# Substitutions in a minibinder against a RelE/StbE family toxin

The target was a bacterial type II toxin-antitoxin mRNA interferase toxin of the RelE/StbE family.

Target sequence: MVLFLTKTFQKNFQKLPKNIQTKVENSLRKIHLNPYTGKKLLGELEGEFSFRLGKYRIIYFIYREKNIWIETVRHRKDVYKKK

Starting minibinder: QTALIAFRVPASGGNFGDFYLITTTDKDPKDLTDEEIKEIFKEMLEAIKDVVEDLEENAEETLKKFKEQLFTSFKQQFPGSEELLKELEKIKNQ

In silico complex, binder last:
Amino acid sequence: MVLFLTKTFQKNFQKLPKNIQTKVENSLRKIHLNPYTGKKLLGELEGEFSFRLGKYRIIYFIYREKNIWIETVRHRKDVYKKK
Amino acid sequence: QTALIAFRVPASGGNFGDFYLITTTDKDPKDLTDEEIKEIFKEMLEAIKDVVEDLEENAEETLKKFKEQLFTSFKQQFPGSEELLKELEKIKNQ
């Protein structure tokens, strides 16, 4: 099982404070061990997952039951906004 | 403690921007055996193949470029023995 980190995620990640970056890395390890540990999203983001990290959310989806696309890390209020 | 192993794959054409492939290990990456490194490489090649073949009309050329980029990343991160590198290159060309 492999995680794909998109360019969008990388840009979002770079803007985060260093202490939050470390927590995001820990969150990626958890998602890798169990991709279903996040909350399944509803509505317009149906089929995507959200992993909670304080006021931030890591948005990802599972492709072909194997490959995990880490799409972005956003503030909770921004999860349903367009990229 | 669980370590993240990351490999950068630069944009190589098609609809893909730069991305990273990540896996985890329970070992210090320096302690990975040649067999474990080969298995990680195979797993990442399969993941790239699955994505490229589903999303690209000209998958064969794009896939070849991504395989070369992944191989280059492994050489930089695991500059180990010439034997390991020859084995990875064989796997890449399969």

All structures were computed, and every verdict on binding came from a predicted interface rather than a measurement.

## L21->A, I22->A and E53->K

This variant came out ahead in the prediction and became the best design so far. The starting binder had no reliable placement, but now its second strand lay along a target strand. A21 rested against target F4, while A22 made a backbone hydrogen bond to target L3 and touched L5. K53 found no lasting partner. Smaller side chains may have let the strands approach, though no substitution was tested alone.

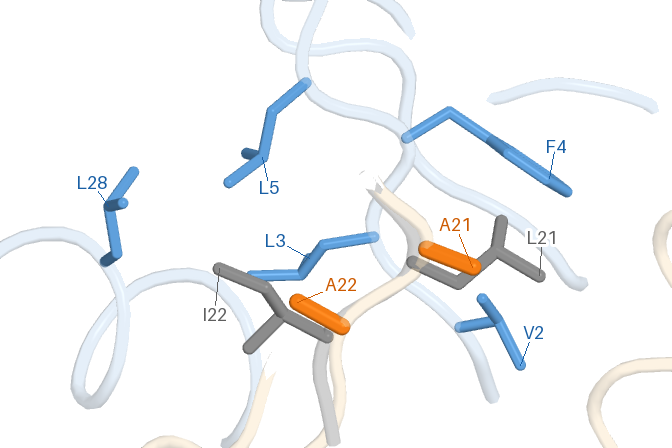
I22->A and L21->A near target V2, L3, F4, L5 and L28, with old side chains gray, new ones orange and target residues blue. Here and below, any dashes link polar atoms that lie close in one sampled model; the text goes by what most predictions agree on, which may be fewer bonds.

## M44->Y, A47->F and D50->E

Predicted affinity decreased sharply. In the binder's first helix, M44 had touched target V2, A47 had sat against V2 and F4, and D50 had formed a salt bridge with K66. The variant could not be placed reliably, perhaps because the aromatic rings crowded a close-fitting surface.

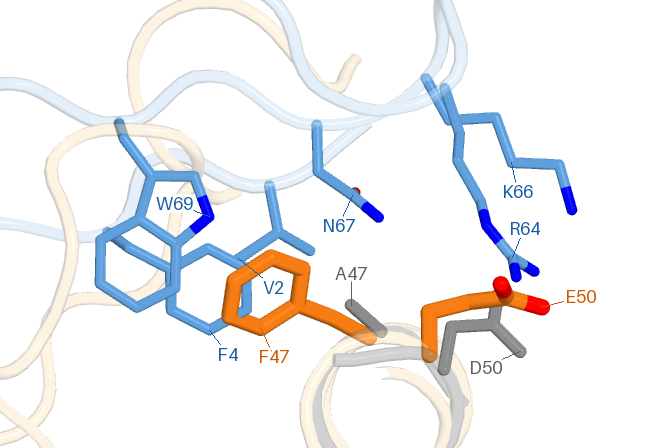
A47->F and D50->E, laid onto the earlier pose, with target V2, F4, R64, K66, N67 and W69.

## L4->G, F19->L and T24->V

The predicted effect was negative. Binder L4 had contacted target L28, F19 had met target F4, and T24 had lain against R29 while hydrogen-bonding to H32. Together the substitutions removed a hydrophobic side chain, a ring and a hydroxyl, and the binding mode became uncertain.

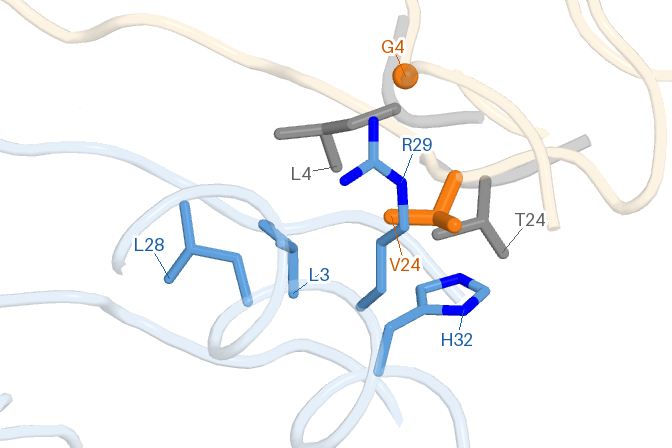
T24->V and L4->G beside target L3, L28, R29 and H32.

## Y20->W

This single substitution gave a predicted gain and was kept. On the binder's second strand, Y20 had made a backbone hydrogen bond to target L5 and touched L5 and Q10. Tryptophan preserved all this and also reached T6 and K7, so its broader ring probably helped by covering more surface.

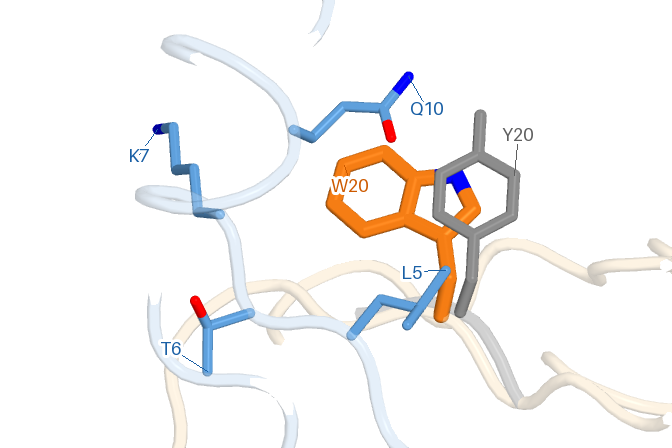
Y20->W with target L5, T6, K7 and Q10.

## W20->Y, E43->A and A47->H

The variant fell far behind in the prediction, with no dependable docking. Besides giving up the tryptophan, it removed binder E43, which had hydrogen-bonded to the backbone of target M1, and put a polar ring where A47 had met V2 and F4. Tyrosine had supported docking before, so I suspected the helix substitutions.

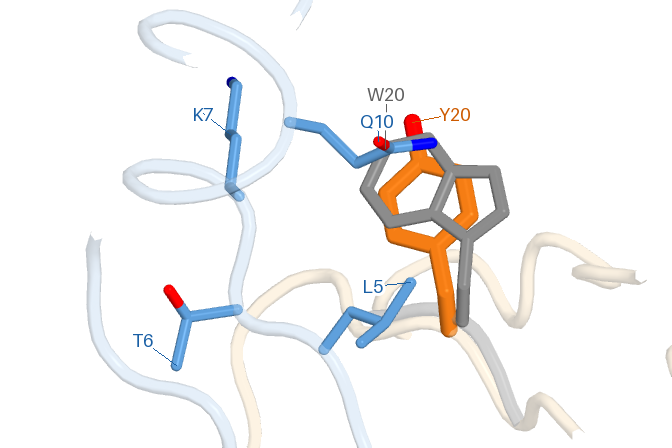
W20->Y with target L5, T6, K7 and Q10.

## A3->G, F19->I and D54->A

A large predicted loss followed, and the binder's position became unclear. Its A3 had only grazed target R29, but F19 had lain against F4, and D54 had hydrogen-bonded to Y63 and paired with R64. Alanine could make neither polar interaction, and glycine may have loosened the first strand.

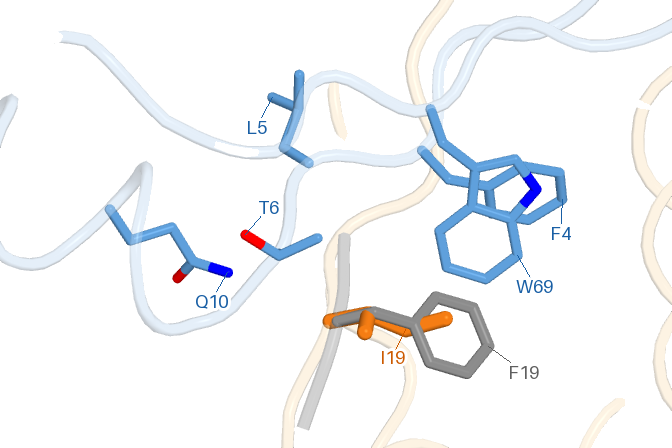
F19->I among target F4, L5, T6, Q10 and W69.

## S12->K, I48->L and E61->K

Here the predicted effect was strongly negative. Binder positions 12 and 61 had no persistent target partners before or after, and L48 touched target F4 as I48 had. The contacts did not explain the result.

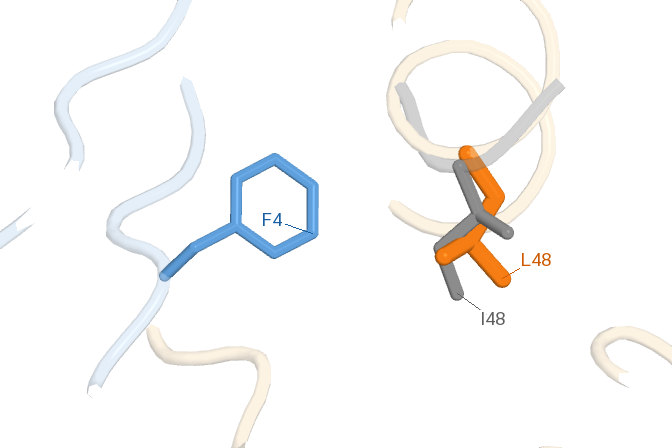
I48->L next to target F4.

## G14->S, T23->I and E56->K

Predicted affinity increased substantially, making this the best design so far. Binder T23 had only brushed target M1 and H32, whereas I23 settled against H32. Neighbouring T24 gained a backbone hydrogen bond to H32, although binder V51 lost contact with Y63. S14 and K56, both in loops, did not engage the target. A better-seated strand end was plausible, but the credit belonged to the set.

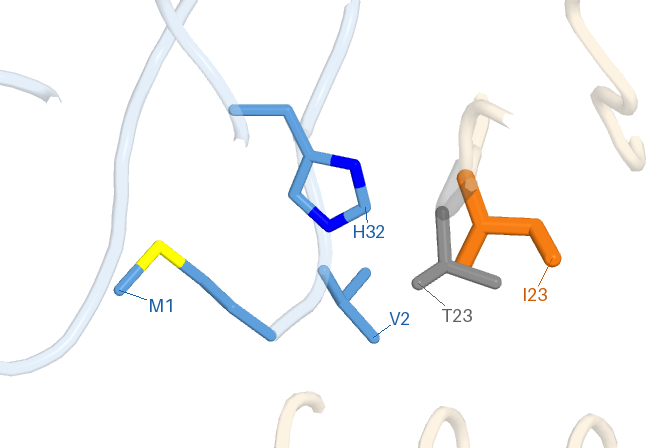
T23->I near target M1, V2 and H32.

## T2->S, A21->F and D26->E

This combination came out far behind in the prediction and had no trustworthy placement. Binder T2 had hydrogen-bonded to target N26, D26 had formed a salt bridge with R29, and A21 had lain against F4. Phenylalanine may have been too bulky at 21, consistent with the uncertain docking when leucine was there.

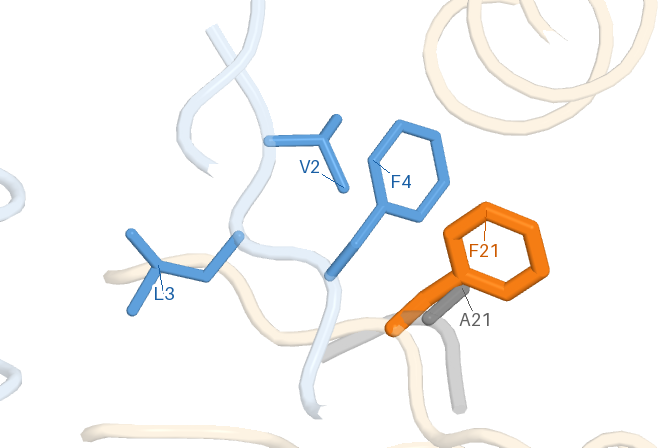
A21->F with target V2, L3 and F4.

## W20->Y, A22->V and I23->T

The result was a predicted loss, though the strands stayed paired. Binder Y20 no longer reached target T6 and K7, V22 kept alanine's contacts, and T23 hydrogen-bonded to H32 instead of resting against it. Binder T2 also lost its hold on N26. The smaller ring probably contributed, since that exchange had already been tested alone in reverse.

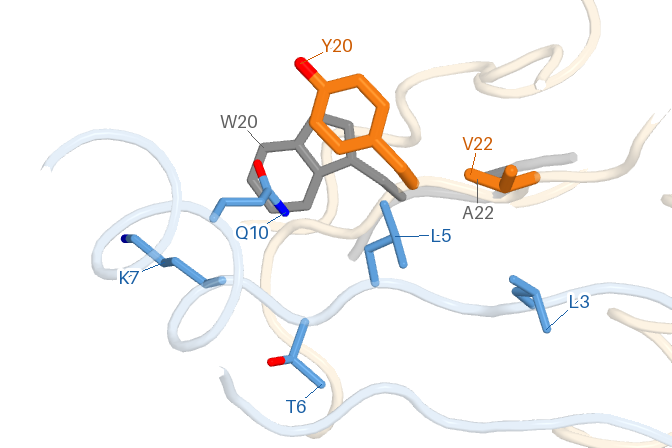
W20->Y and A22->V beside target L3, L5, T6, K7 and Q10.

## I48->P, D50->I and D54->E

Predicted affinity decreased steeply, and no clear binding mode remained. Binder I48 had been only lightly in touch with target F4, and D50 with K66 and N67, while D54 had paired with R64. Proline probably disturbed the helix, and isoleucine removed a negative charge near basic target residues.

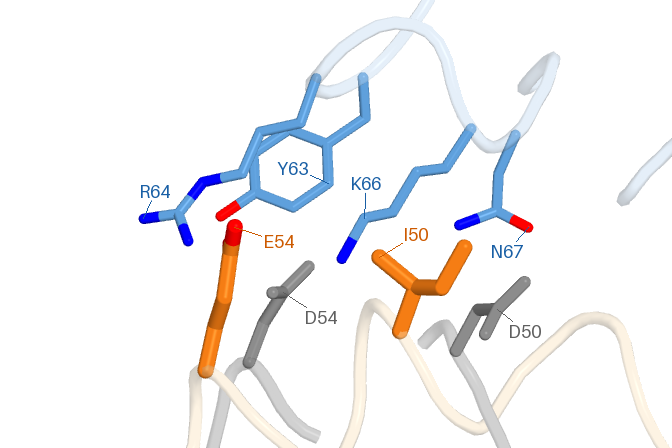
D50->I and D54->E, laid onto the earlier pose, with target Y63, R64, K66 and N67.

## F19->I

On its own, this substitution had a negative predicted effect. Binder I19 still touched target F4 and W69, but W20 lost T6 and M44 lost V2, even as I23 picked up V2. A flat ring seemed to suit these aromatic neighbours better than a branched aliphatic chain.

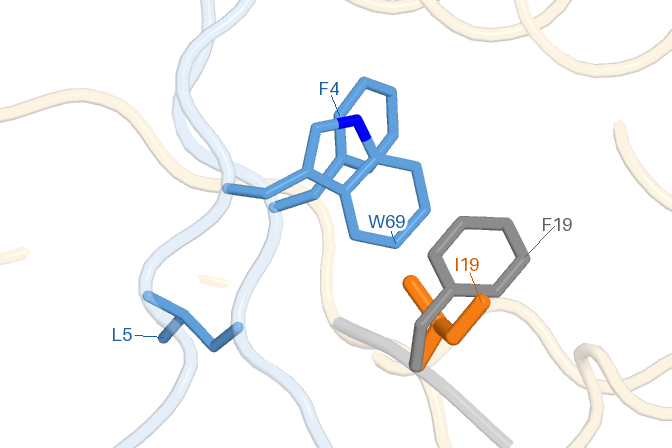
F19->I with target F4, L5 and W69.

## I23->L, D26->L, E43->D and D54->E

The prediction put this variant far behind and could not settle its position. It reshaped the binder side chain against target H32, removed the charge facing R29, shortened the acid reaching M1 and lengthened the one paired with R64. Any of these could have mattered.

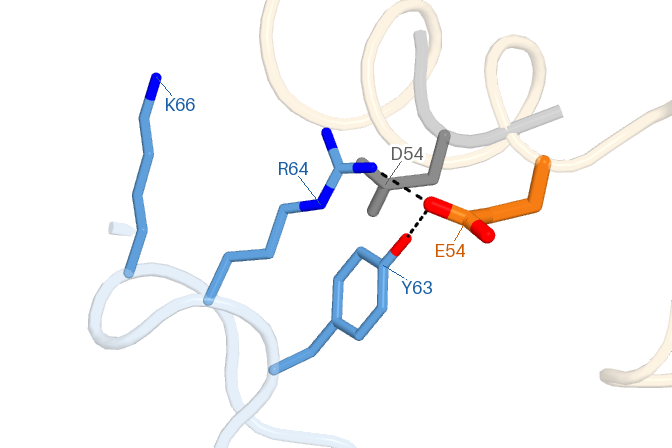
D54->E near target Y63, R64 and K66.

## F16->L, F19->Y and I48->T

These substitutions brought a large predicted loss. Binder position 16 stayed free of the target, Y19 still met F4 and W69, and T48 skimmed F4 as isoleucine had. Elsewhere, binder L4 lost target E25 and W20 lost T6. The new hydroxyls may have sat poorly in hydrophobic surroundings, but such modest contact changes hardly explained the size of the drop.

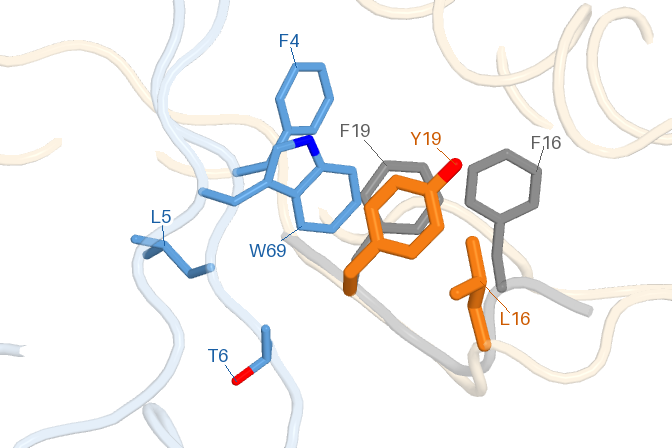
F19->Y and F16->L with target F4, L5, T6 and W69.

## T24->P, E43->D, A47->I and D54->M

The predicted effect was severely negative, with docking left unresolved. Binder T24 had hydrogen-bonded to target R29 and H32, and proline has neither its hydroxyl nor a backbone NH. In the helix, the variant also shortened the acid at target M1, added bulk against V2 and F4, and removed the charge facing R64.

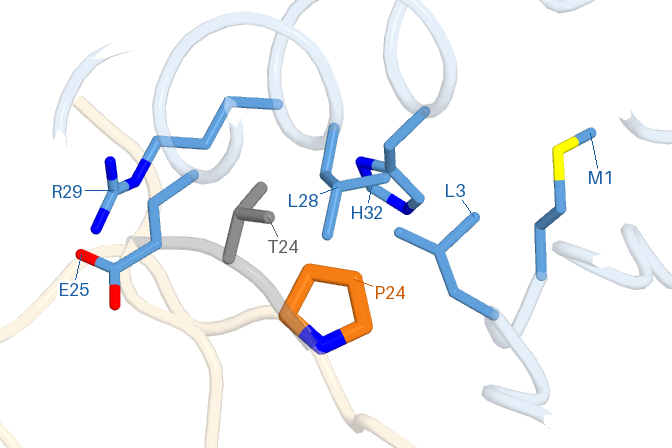
T24->P among target M1, L3, E25, L28, R29 and H32.

## F16->H, M44->I, V52->A and G80->E

Predicted affinity increased, and this became the best design so far. Binder H16 reached target W69 from a loop where phenylalanine had made no lasting contact, and I44 kept methionine's contact with V2. A52 and E80 did not engage the target. Binder D50 gained a backbone hydrogen bond to Y63, and T24 lay against H32 while I23 lost it. The added contacts at W69 and Y63 may have helped, but no substitution was isolated.

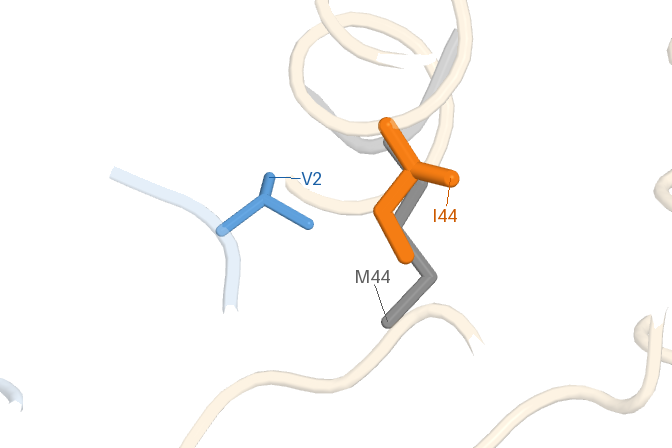
M44->I beside target V2.

## D26->T, D28->E and E57->K

This variant came out behind in the prediction. Threonine could not keep binder D26's salt bridge with target R29, and nearby T2 lost its hydrogen bond to N26 and its contact with R29. Positions 28 and 57 had no stable partners either way, so the missing salt bridge was the likeliest cause.

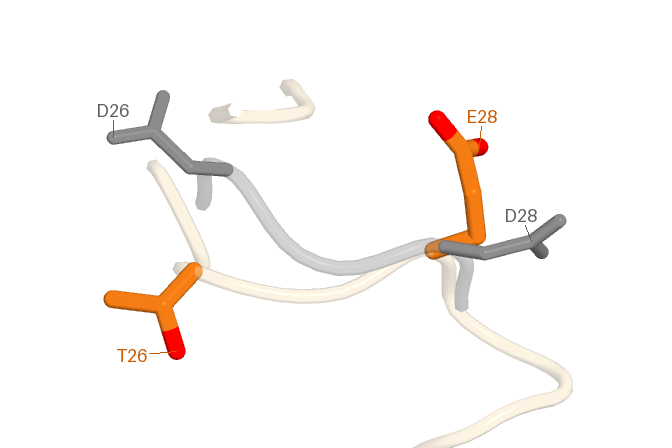
D26->T and D28->E, with the old binder laid onto the new pose and no target residue close enough to draw.

## T25->E

This lone substitution produced a large predicted loss. Binder T25, on the second strand, had barely reached target R29. Glutamate formed a salt bridge with K7 instead, but the binder shifted, losing T2's hydrogen bond to N26 and T24's close contact with H32. The new ion pair apparently came at the expense of a better overall fit.

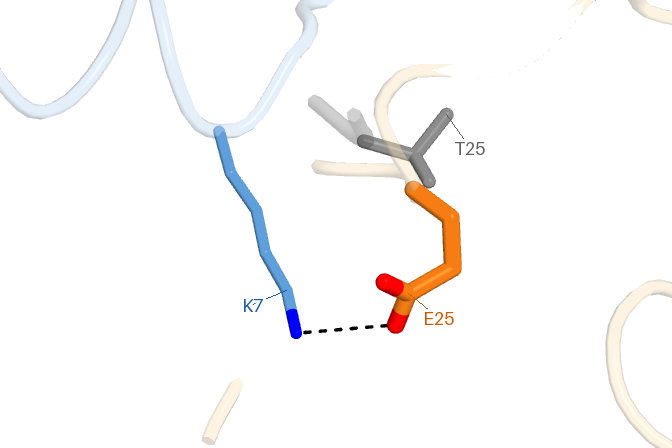
T25->E and target K7, with the old binder laid onto the new pose.

## What this target wants from a binder

The best design overall carried L21->A, I22->A, E53->K, Y20->W, G14->S, T23->I, E56->K, F16->H, M44->I, V52->A and G80->E. It came out far ahead of the start in the prediction, with a confidently modelled interface.

Final sequence: QTALIAFRVPASGSNHGDFWAAITTDKDPKDLTDEEIKEIFKEILEAIKDVAKDLKENAEETLKKFKEQLFTSFKQQFPESEELLKELEKIKNQ

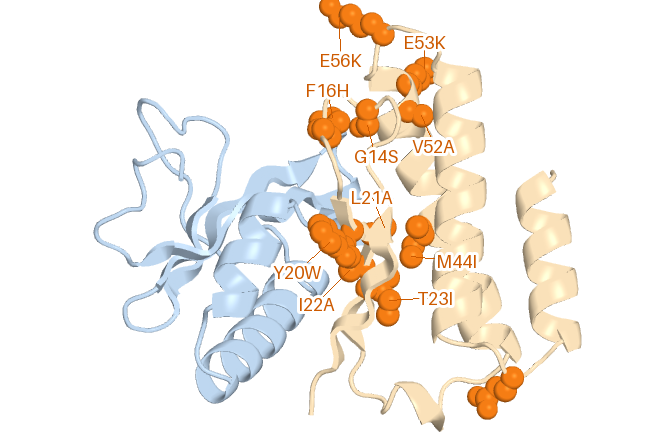
The final complex, with the target pale blue, the binder pale orange and side chains that differ from the start as orange spheres.

The predictions favored a binder strand paired with target L3 and L5 through the backbone of positions 22 and 20. Single substitutions supported tryptophan at 20, spanning target L5 to Q10, and phenylalanine at 19, against F4 and W69. Grouped substitutions suggested small residues at 21 and 22, a hydroxyl at 24 for target R29 and H32, and aspartate at 26 for R29. Binder T2 and L4 added contacts along the same target helix.

On the binder's first helix, the favored pattern was E43 at target M1, an aliphatic residue at 44 against V2, alanine at 47 against V2 and F4, and V51 among F4, Y63 and W69. Aspartates at 50 and 54 complemented target R64 and K66. These preferences were less certain, since none was tested alone.

The predictions disfavored bulk at 21 or 47, proline in the contacting strand or helix, and removing or resizing the interface acids, although each came with other changes. They also disfavored glutamate at 25, whose new salt bridge accompanied a shift of the binder.